# Editing a minibinder against *Brucella ovis* ureidoglycolate lyase

The target is ureidoglycolate lyase from *Brucella ovis*.

Target sequence: MQIETLTVEPLTKEAFAPFGDVIEVEGAQLRLINNGTTERYHDLARVEAAGTQTRVLINIFRGQSFAAPIDIMMMERHPFGSQAFIPLNGRPFLVVVAEDAGAGPARPRAFLARGDQGVNYLRNIWHHPLLALEQKSDFLVVDRAGREDNLEEYFFSDYAYRIETTQTA

Starting binder sequence: GKRYLNRDGIRDFMKDFLRRFLRYLKSFGQLDAEVLKFALEEFEKSLADALAEAAKKGGRLEKAEVSEADRQFANRVRAFHRSQ

Computed backbone of the complex, before any changes:
């Protein structure tokens, strides 16, 4: 079995575009509302809930923290909905995503999200479960409920991936 | 690269996966006594099936086949955990 190292990239809209949305005020369409007293940063994420008897949910995930080295042994995806994670405590987290290679996920990419950035995984995008950094942290999570099974997991076997440092390249 | 694994290679490969998988589950708080017992029992079945398949194919399997067996084993353990 081979361990391959993943380098960590800064989270940017451009780099993350194949996987989903970056939720941040920078670069967003600003609308001034409520007689000029409120800045609305418009349309930051494409929330999707597909299938039957579907509802959009708002949750809080309380994630334990991780420190490098971090083994990436699996990926998951949600065939019937997008999933957004917005940090509530201003702390960074890791975002690990992959394109689909047909038989499973391709080689993952890892991003360092700043504490002022959220992400939205588009429907059916391979990603790793939440990886909070520094300390246990809360996330506002927007996802889907419905009748269909909405979780697919893929465990790497012949090789796996590891994040040796959380510093960006 | 492409590789074949003989019986000892199959055992070593699958035991290495089991070790990494259990460590992963533990680090995510998903390994209690019931899950561990199920995983160990299911692993023995998966290993026996792989060795039997190798016997049909001249005493070895392609590494890709053994990797798929590992994934299916993991899927069954994960489904068991979710049913709890």
């Amino acid at each position: 079995m081979q361990i391959e190292t993943l380098t960590v990239e800064p989270l940017t809209k451009e780099a993350f575009a194949p996987f989903g949305d970056v939720i941040e005020v920078e670069g967003a369409q600003l609308r001034l509302i409520n007689n000029g007293t409120t800045e609305r940063y418009h349309d930051l994420a494409r929330v999707e809930a597909a299938g039957t008897q579907t509802r959009v949910l708002i949750n809080i995930f309380r994630g334990q923290s991780f420190a490098a080295p971090i083994d990436i042994m699996m990926m998951e995806r949600h065939p019937f909905g997008s999933q957004a994670f917005i940090p509530l405590n201003g702390r960074p987290f890791l975002v690990v995503v992959a394109e689909d290679a047909g038989a499973g996920p391709a080689r993952p990419r890892a991003f360092l999200a700043r504490g002022d950035q959220g992400v939205n995984y588009l429907r059916n995008i391979w990603h790793h479960p939440l990886l909070a950094l520094e300390q246990k942290s809360d996330f506002l999570v927007v996802d889907r409920a419905g009748r269909e099974d909405n979780l697919e997991e893929y465990f790497f076997s012949d090789y796996a991936y590891r994040i040796e440092t959380t510093q960006t390249a | 690269g492409k590789r074949y694994l003989n019986r000892d290679g199959i055992r070593d490969f699958m035991k290495d996966f089991l070790r990494r998988f259990l460590r992963y589950l533990k680090s995510f708080g998903q390994l209690d006594a019931e899950v561990l017992k199920f995983a160990l029992e299911e692993f023995e079945k998966s290993l026996a099936d792989a060795l039997a398949e190798a016997a049909k194919k001249g005493g070895r399997l392609e590494k890709a086949e053994v990797s798929e067996a590992d994934r299916q084993f993991a899927n069954r353990v994960r489904a068991f955990h979710r049913s709890q």

All structures here are computed, and the effect of each edit is inferred from those predictions rather than measured.

## 1. Asp16Leu and Arg71Tyr

Together, Asp16Leu in helix 1 and Arg71Tyr in helix 3 are predicted to be severely damaging. In the starting binder, Asp16 only grazes target Met1, whereas Arg71 hydrogen-bonds to target Tyr154 and lies against both that residue and Phe155. The mutant cannot be placed reliably on the target. Arg71 has more to lose and is the likelier cause, though the pair does not separate the edits. The starting binder remains the best design so far.

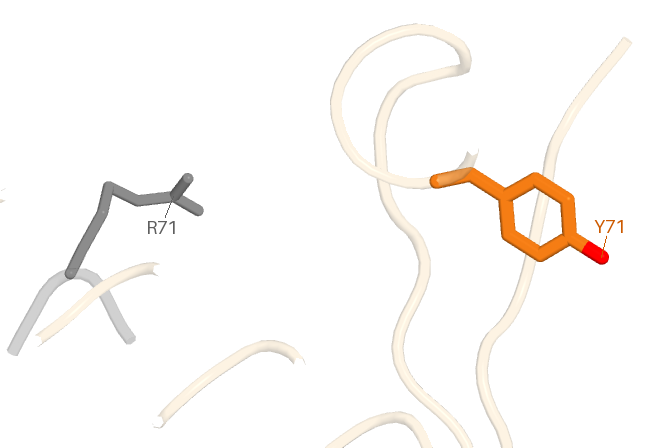
Arg71Tyr with the old binder overlaid on the new pose, the old side chain gray and the new one orange; target residues, blue in close-ups, are too distant to appear here. Only one of the repeated predictions is pictured each time, with dashes for its possible hydrogen bonds; the text counts only contacts that most of the models share.

## 2. Arg71Val

Arg71Val alone makes a far poorer predicted binder. Valine is short and has no polar group, so it loses the hydrogen bond to target Tyr154 and merely brushes target Phe155 and Ser157. Binder Asp70 also loses its hydrogen bond to target Ser157, although binder Ser67 gains one. Arginine's combination of reach and hydrogen bonding probably helps seat helix 3, and it stays.

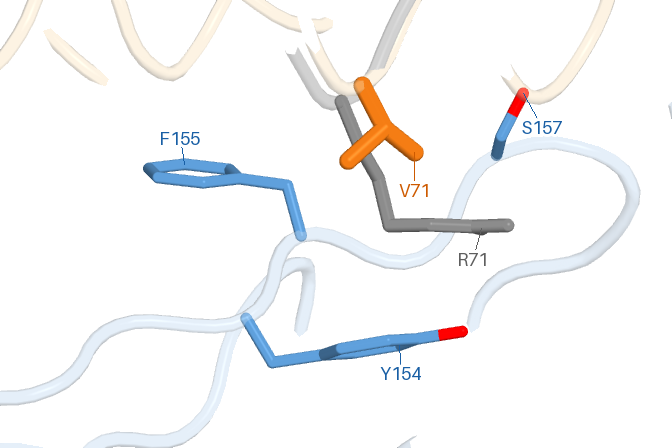
Arg71Val with target Tyr154, Phe155 and Ser157.

## 3. Ser67Thr and Arg78His

The helix 3 edits Ser67Thr and Arg78His are expected to hurt, with some doubt. Binder Thr67 fits more closely against target Ser157 and Asp158 than serine does. Binder His78 still touches target Glu153 and Phe155, but a hydrogen bond replaces the salt bridge to Glu153. In helix 1, binder Arg20 loses its contacts with target Met73 and the Ser157 backbone, and binder Tyr24 parts from target Phe155. Any cost may therefore arise away from the edited positions. Neither edit is kept.

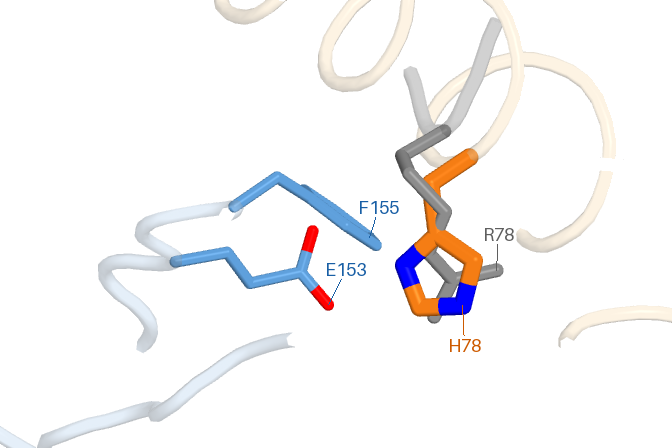
Arg78His beside target Glu153 and Phe155.

## 4. Phe13Tyr and Lys63Asn

With Phe13Tyr in helix 1 and Lys63Asn in helix 3, the mutant is probably a poorer predicted binder. Both original side chains rest against target Asp158, and the lysine forms a salt bridge with it. Afterward, binder Tyr13, Asn63 and Ser67 all hydrogen-bond to that aspartate. Extra hydrogen bonds need not be a gain, perhaps because polar groups must give up water to make them. The pair is set aside.

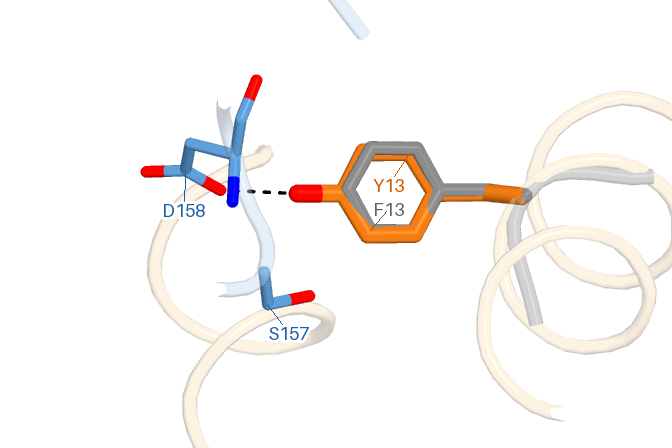
Phe13Tyr near target Ser157 and Asp158.

## 5. Phe13Lys, Ser67Lys and Ala74Trp

Combining Phe13Lys, Ser67Lys and Ala74Trp is predicted to be tolerated, with no clear gain. Both new lysines form salt bridges with target Asp158, while binder Lys63 loses its own. In helix 3, Trp74 keeps alanine's contact with target Phe155 and extends to Tyr154. Binder Ser27, meanwhile, loses its backbone hydrogen bond to target Gln64. Gains and losses may simply cancel, and the starting binder stays in place.

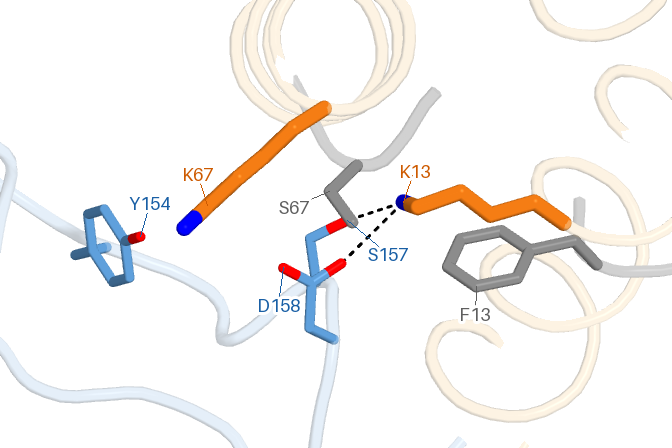
Phe13Lys and Ser67Lys with target Tyr154, Ser157 and Asp158.

## 6. Arg20Pro and Phe21Glu

Arg20Pro and Phe21Glu, neighbors in helix 1, are expected to hurt badly. Binder Arg20 normally lies along target Met1 and Met73 and hydrogen-bonds to the Ser157 backbone, while binder Phe21 meets the ring of target Phe155. No dependable arrangement emerges for the mutant. Either edit could be responsible: proline tends to break helices, and glutamate puts a charge where an aromatic contact was. Both are dropped.

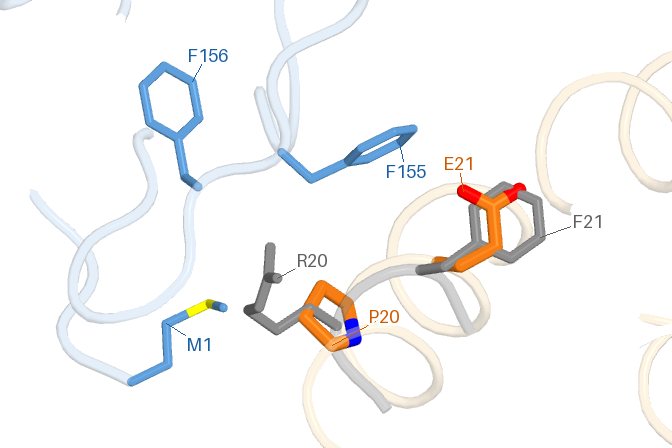
Arg20Pro and Phe21Glu, with the old binder overlaid on the new pose, near target Met1, Phe155 and Phe156.

## 7. Lys63Asp and Asn75Trp

Lys63Asp and Asn75Trp, both in helix 3, leave predicted binding about the same. Binder Asp63 replaces the salt bridge to target Asp158 with a nearby like charge, which would ordinarily be unfavorable. Binder Asn75 only skims target Glu153, and tryptophan there finds no consistent partner. Tolerance of a charge reversal suggests that the Lys63 salt bridge contributes little. Neither edit is carried forward.

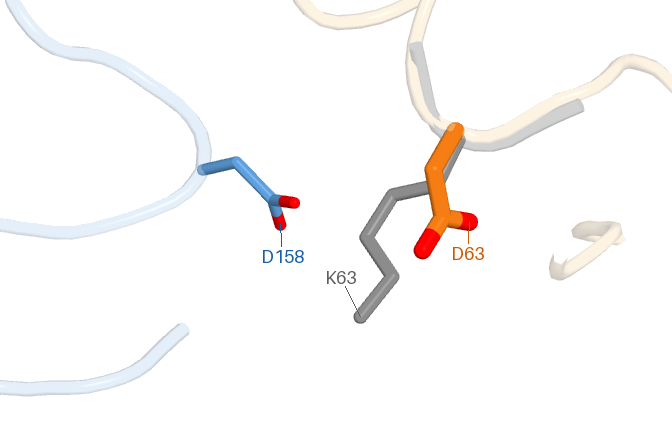
Lys63Asp next to target Asp158.

## 8. Arg20Trp and Tyr24Val

The mutant carrying Arg20Trp and Tyr24Val is a much poorer predicted binder. Before the edits, binder Tyr24 spans target Met73, Met74 and Phe155, one helical turn from binder Arg20. The mutant's placement is too uncertain for its contacts to be read. Valine may be too short to cover this nonpolar patch, and a rigid tryptophan may fail to reproduce arginine's bond to the target backbone. The best design so far is unchanged.

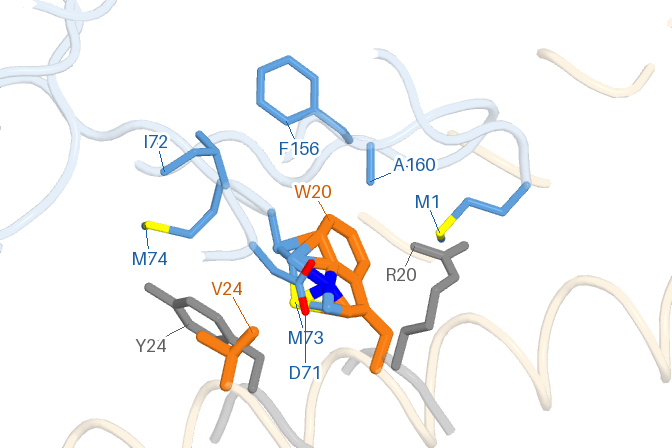
Arg20Trp and Tyr24Val amid target residues including Met1, Met73, Met74 and Phe156.

## 9. Asp16Asn, Ser27Ile and Phe28Met

Asp16Asn, Ser27Ile and Phe28Met, all in helix 1, are predicted to be advantageous. Binder position 27 exchanges a backbone hydrogen bond to target Gln64 for nonpolar contact with target Phe66. Binder Met28 sits against target Phe66 and His128, as phenylalanine does, and Asn16 remains at the fringe of target Met1. Fuller coverage of the Phe66 ring is a plausible explanation, but no single edit can take the credit. This mutant becomes the best design so far.

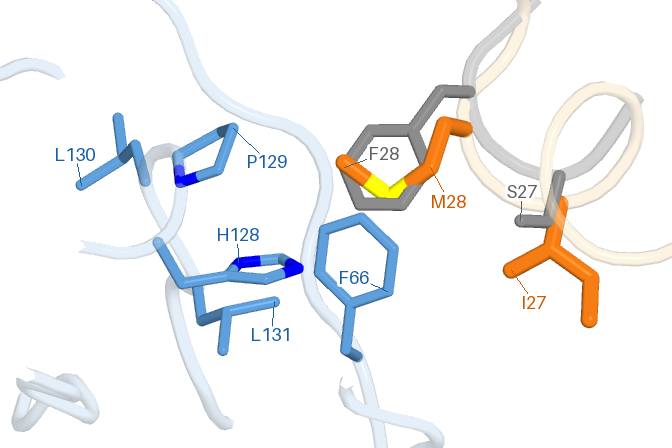
Phe28Met and Ser27Ile with target Phe66, His128, Pro129, Leu130 and Leu131.

## 10. Lys63Val

Added to that design, Lys63Val is expected to help slightly. Valine keeps contact with target Asp158 but cannot form a salt bridge, and Arg3, in a binder loop, now supplies one. The target's charge thus still has a partner, which may explain why the lysine is dispensable, as mutant 7 also suggests. Val63 joins the best design so far.

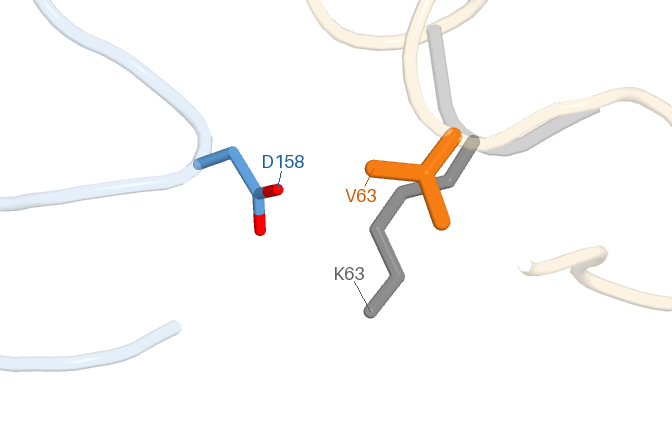
Lys63Val beside target Asp158.

## 11. Arg78Met

Arg78Met is predicted to be neutral. Methionine lies against target Glu153 and Phe155 just as arginine does, but without the salt bridge to Glu153. Binder Arg82 also pairs with that glutamate, which could make the charge at position 78 redundant. With no clear gain, Arg78 stays.

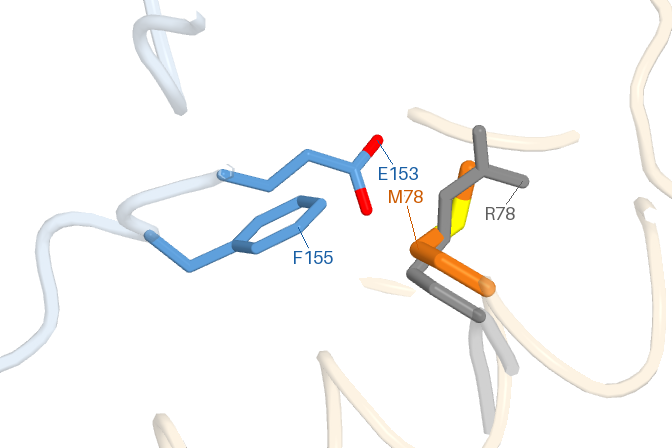
Arg78Met with target Glu153 and Phe155.

## 12. Ser67Ala, Ala69Tyr and Arg78Ala

Predicted binding hardly changes with Ser67Ala, Ala69Tyr and Arg78Ala in helix 3. Binder position 67 remains in marginal contact with target Ser157 and Asp158, and position 69 has no regular partner in either form. Binder Ala78 lets go of target Glu153 but still meets Phe155. Binder Arg3 and Phe13 also disengage from target Asp158, and binder Arg20 from target Met73. The contacts do not explain why these losses cost so little. The edits are not retained.

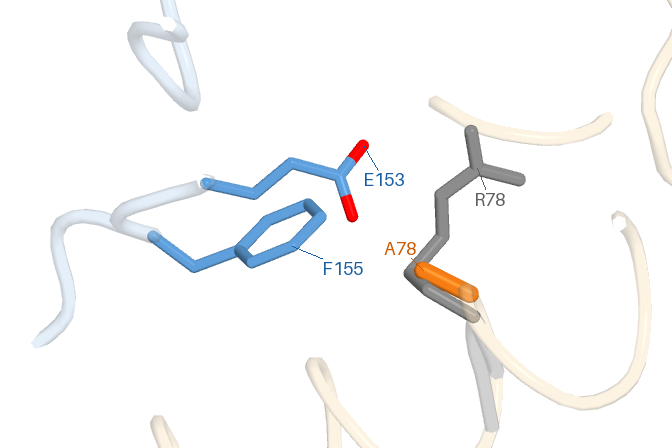
Arg78Ala near target Glu153 and Phe155.

## 13. Phe13Asn, Asn75Tyr and Arg78Tyr

As a set, Phe13Asn, Asn75Tyr and Arg78Tyr are predicted to be highly damaging. Binder Asn13 gives up phenylalanine's contact with target Asp158. Binder Tyr75 only grazes the target, while Tyr78 reaches target Met74 as well as Glu153 and Phe155, without a salt bridge. Elsewhere, binder Arg3 loses its salt bridge, Arg20 loses its hydrogen bond, and Arg23 comes near the like charge of target Arg162. A smaller residue on one helix and bulky rings on the other may shift how the binder sits. All three edits are discarded.

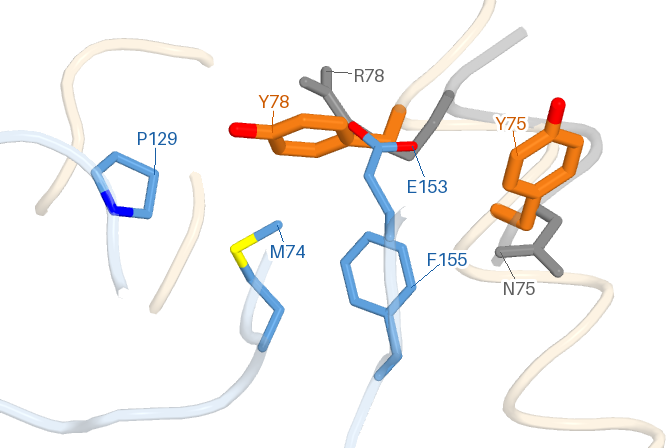
Arg78Tyr and Asn75Tyr with target Met74, Pro129, Glu153 and Phe155.

## 14. Tyr24His and Ile27Thr

Tyr24His with Ile27Thr gives a slightly better predicted binder. Binder His24 keeps a ring against target Met73 and Met74, though it loses tyrosine's contact with target Phe155 and the hydrogen bond that tyrosine makes to target His128 in the best design so far. Binder Thr27 holds on to target Phe66 while regaining the backbone hydrogen bond to Gln64, and binder Met28 gains contact with target Pro129. Threonine thus combines the contacts seen with serine and isoleucine, which may contribute, although neither edit is tested alone. Both are carried forward.

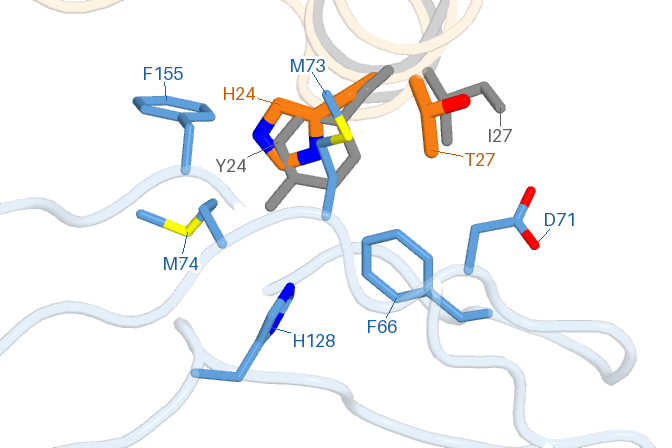
Tyr24His and Ile27Thr among target residues including Phe66, Met73, Met74, His128 and Phe155.

## 15. Phe13Tyr, Phe17Trp and Arg71Tyr

Introducing Phe13Tyr, Phe17Trp and Arg71Tyr is expected to hurt greatly. Binder Phe17, in helix 1, normally nestles among target Met73, Phe155 and Ser157, where tryptophan may be too large, and binder Phe13 rests on target Asp158. The mutant yields no trustworthy complex, so the cause is uncertain. As in mutants 1 and 2, however, a large setback accompanies the removal of binder Arg71, which hydrogen-bonds to target Tyr154. None of the edits is kept.

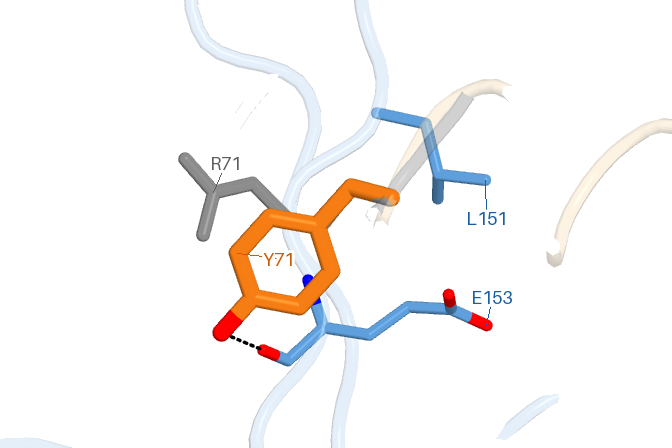
Arg71Tyr, with the old binder overlaid on the new pose, near target Leu151 and Glu153.

## 16. Arg78Met

Arg78Met, now in the binder carrying His24 and Thr27, is again predicted to be tolerated without benefit. Methionine preserves the contacts with target Glu153 and Phe155 and forfeits the salt bridge. The same result in a second background strengthens the inference that this charge is optional. Arg78 is retained.

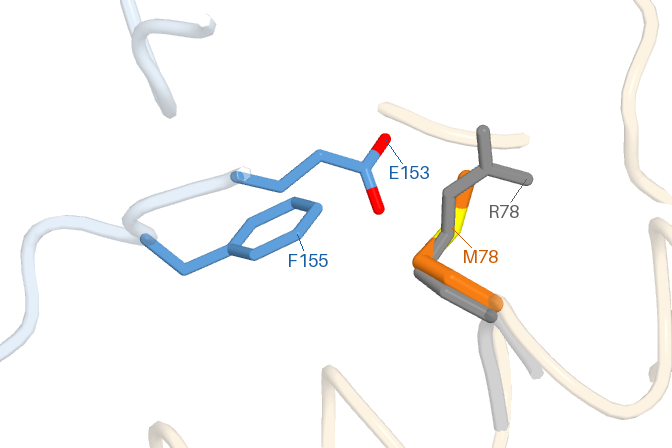
Arg78Met alongside target Glu153 and Phe155.

## What this target wants from a binder

The best design overall is mutant 14, a far better predicted binder than the start, with a confidently modelled interface. It differs from the start by Asp16Asn, Tyr24His, Ser27Thr, Phe28Met and Lys63Val.

Final binder sequence: GKRYLNRDGIRDFMKNFLRRFLRHLKTMGQLDAEVLKFALEEFEKSLADALAEAAKKGGRLEVAEVSEADRQFANRVRAFHRSQ

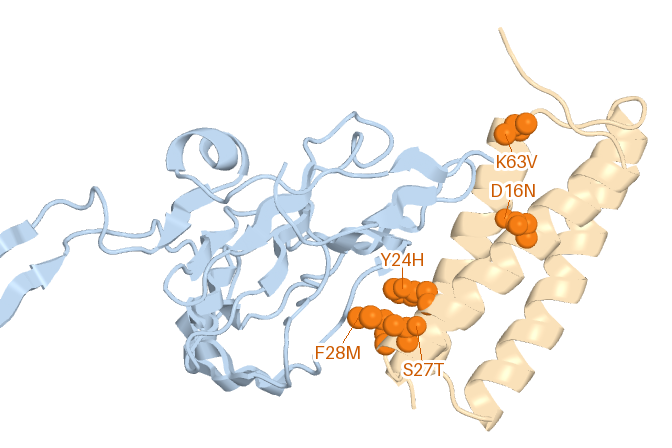
The whole final complex, with the target pale blue, the binder pale orange and the side chains that differ from the start as orange spheres.

The predictions favor two binder helices covering the nonpolar surface around target Phe155 and Met73. Helix 1 supplies rings at Phe17, Phe21 and His24, along with Arg20, which reaches the target backbone at Ser157. Further along, moderately sized side chains with nonpolar surface, Thr27 and Met28, suit target Phe66. These preferences come from combined edits, so they are less certain individually.

On helix 3, the clearest preference is for the long, hydrogen-bonding Arg71 against target Tyr154 and Phe155. Binder Asp70 and Arg82 add polar contacts with target Ser157 and Glu153, respectively, but are never varied. Charge appears optional at binder position 63, where valine is slightly favored, and at 78, where methionine does about as well as arginine.

The predictions argue against replacing binder Arg71, against proline and acid together at 20 and 21, and against a bulky ring at 20 paired with a short side chain at 24. They also disfavor shrinking Phe13 while adding rings at 75 and 78. Surrounding target Asp158 with extra polar or positive partners brings no predicted gain.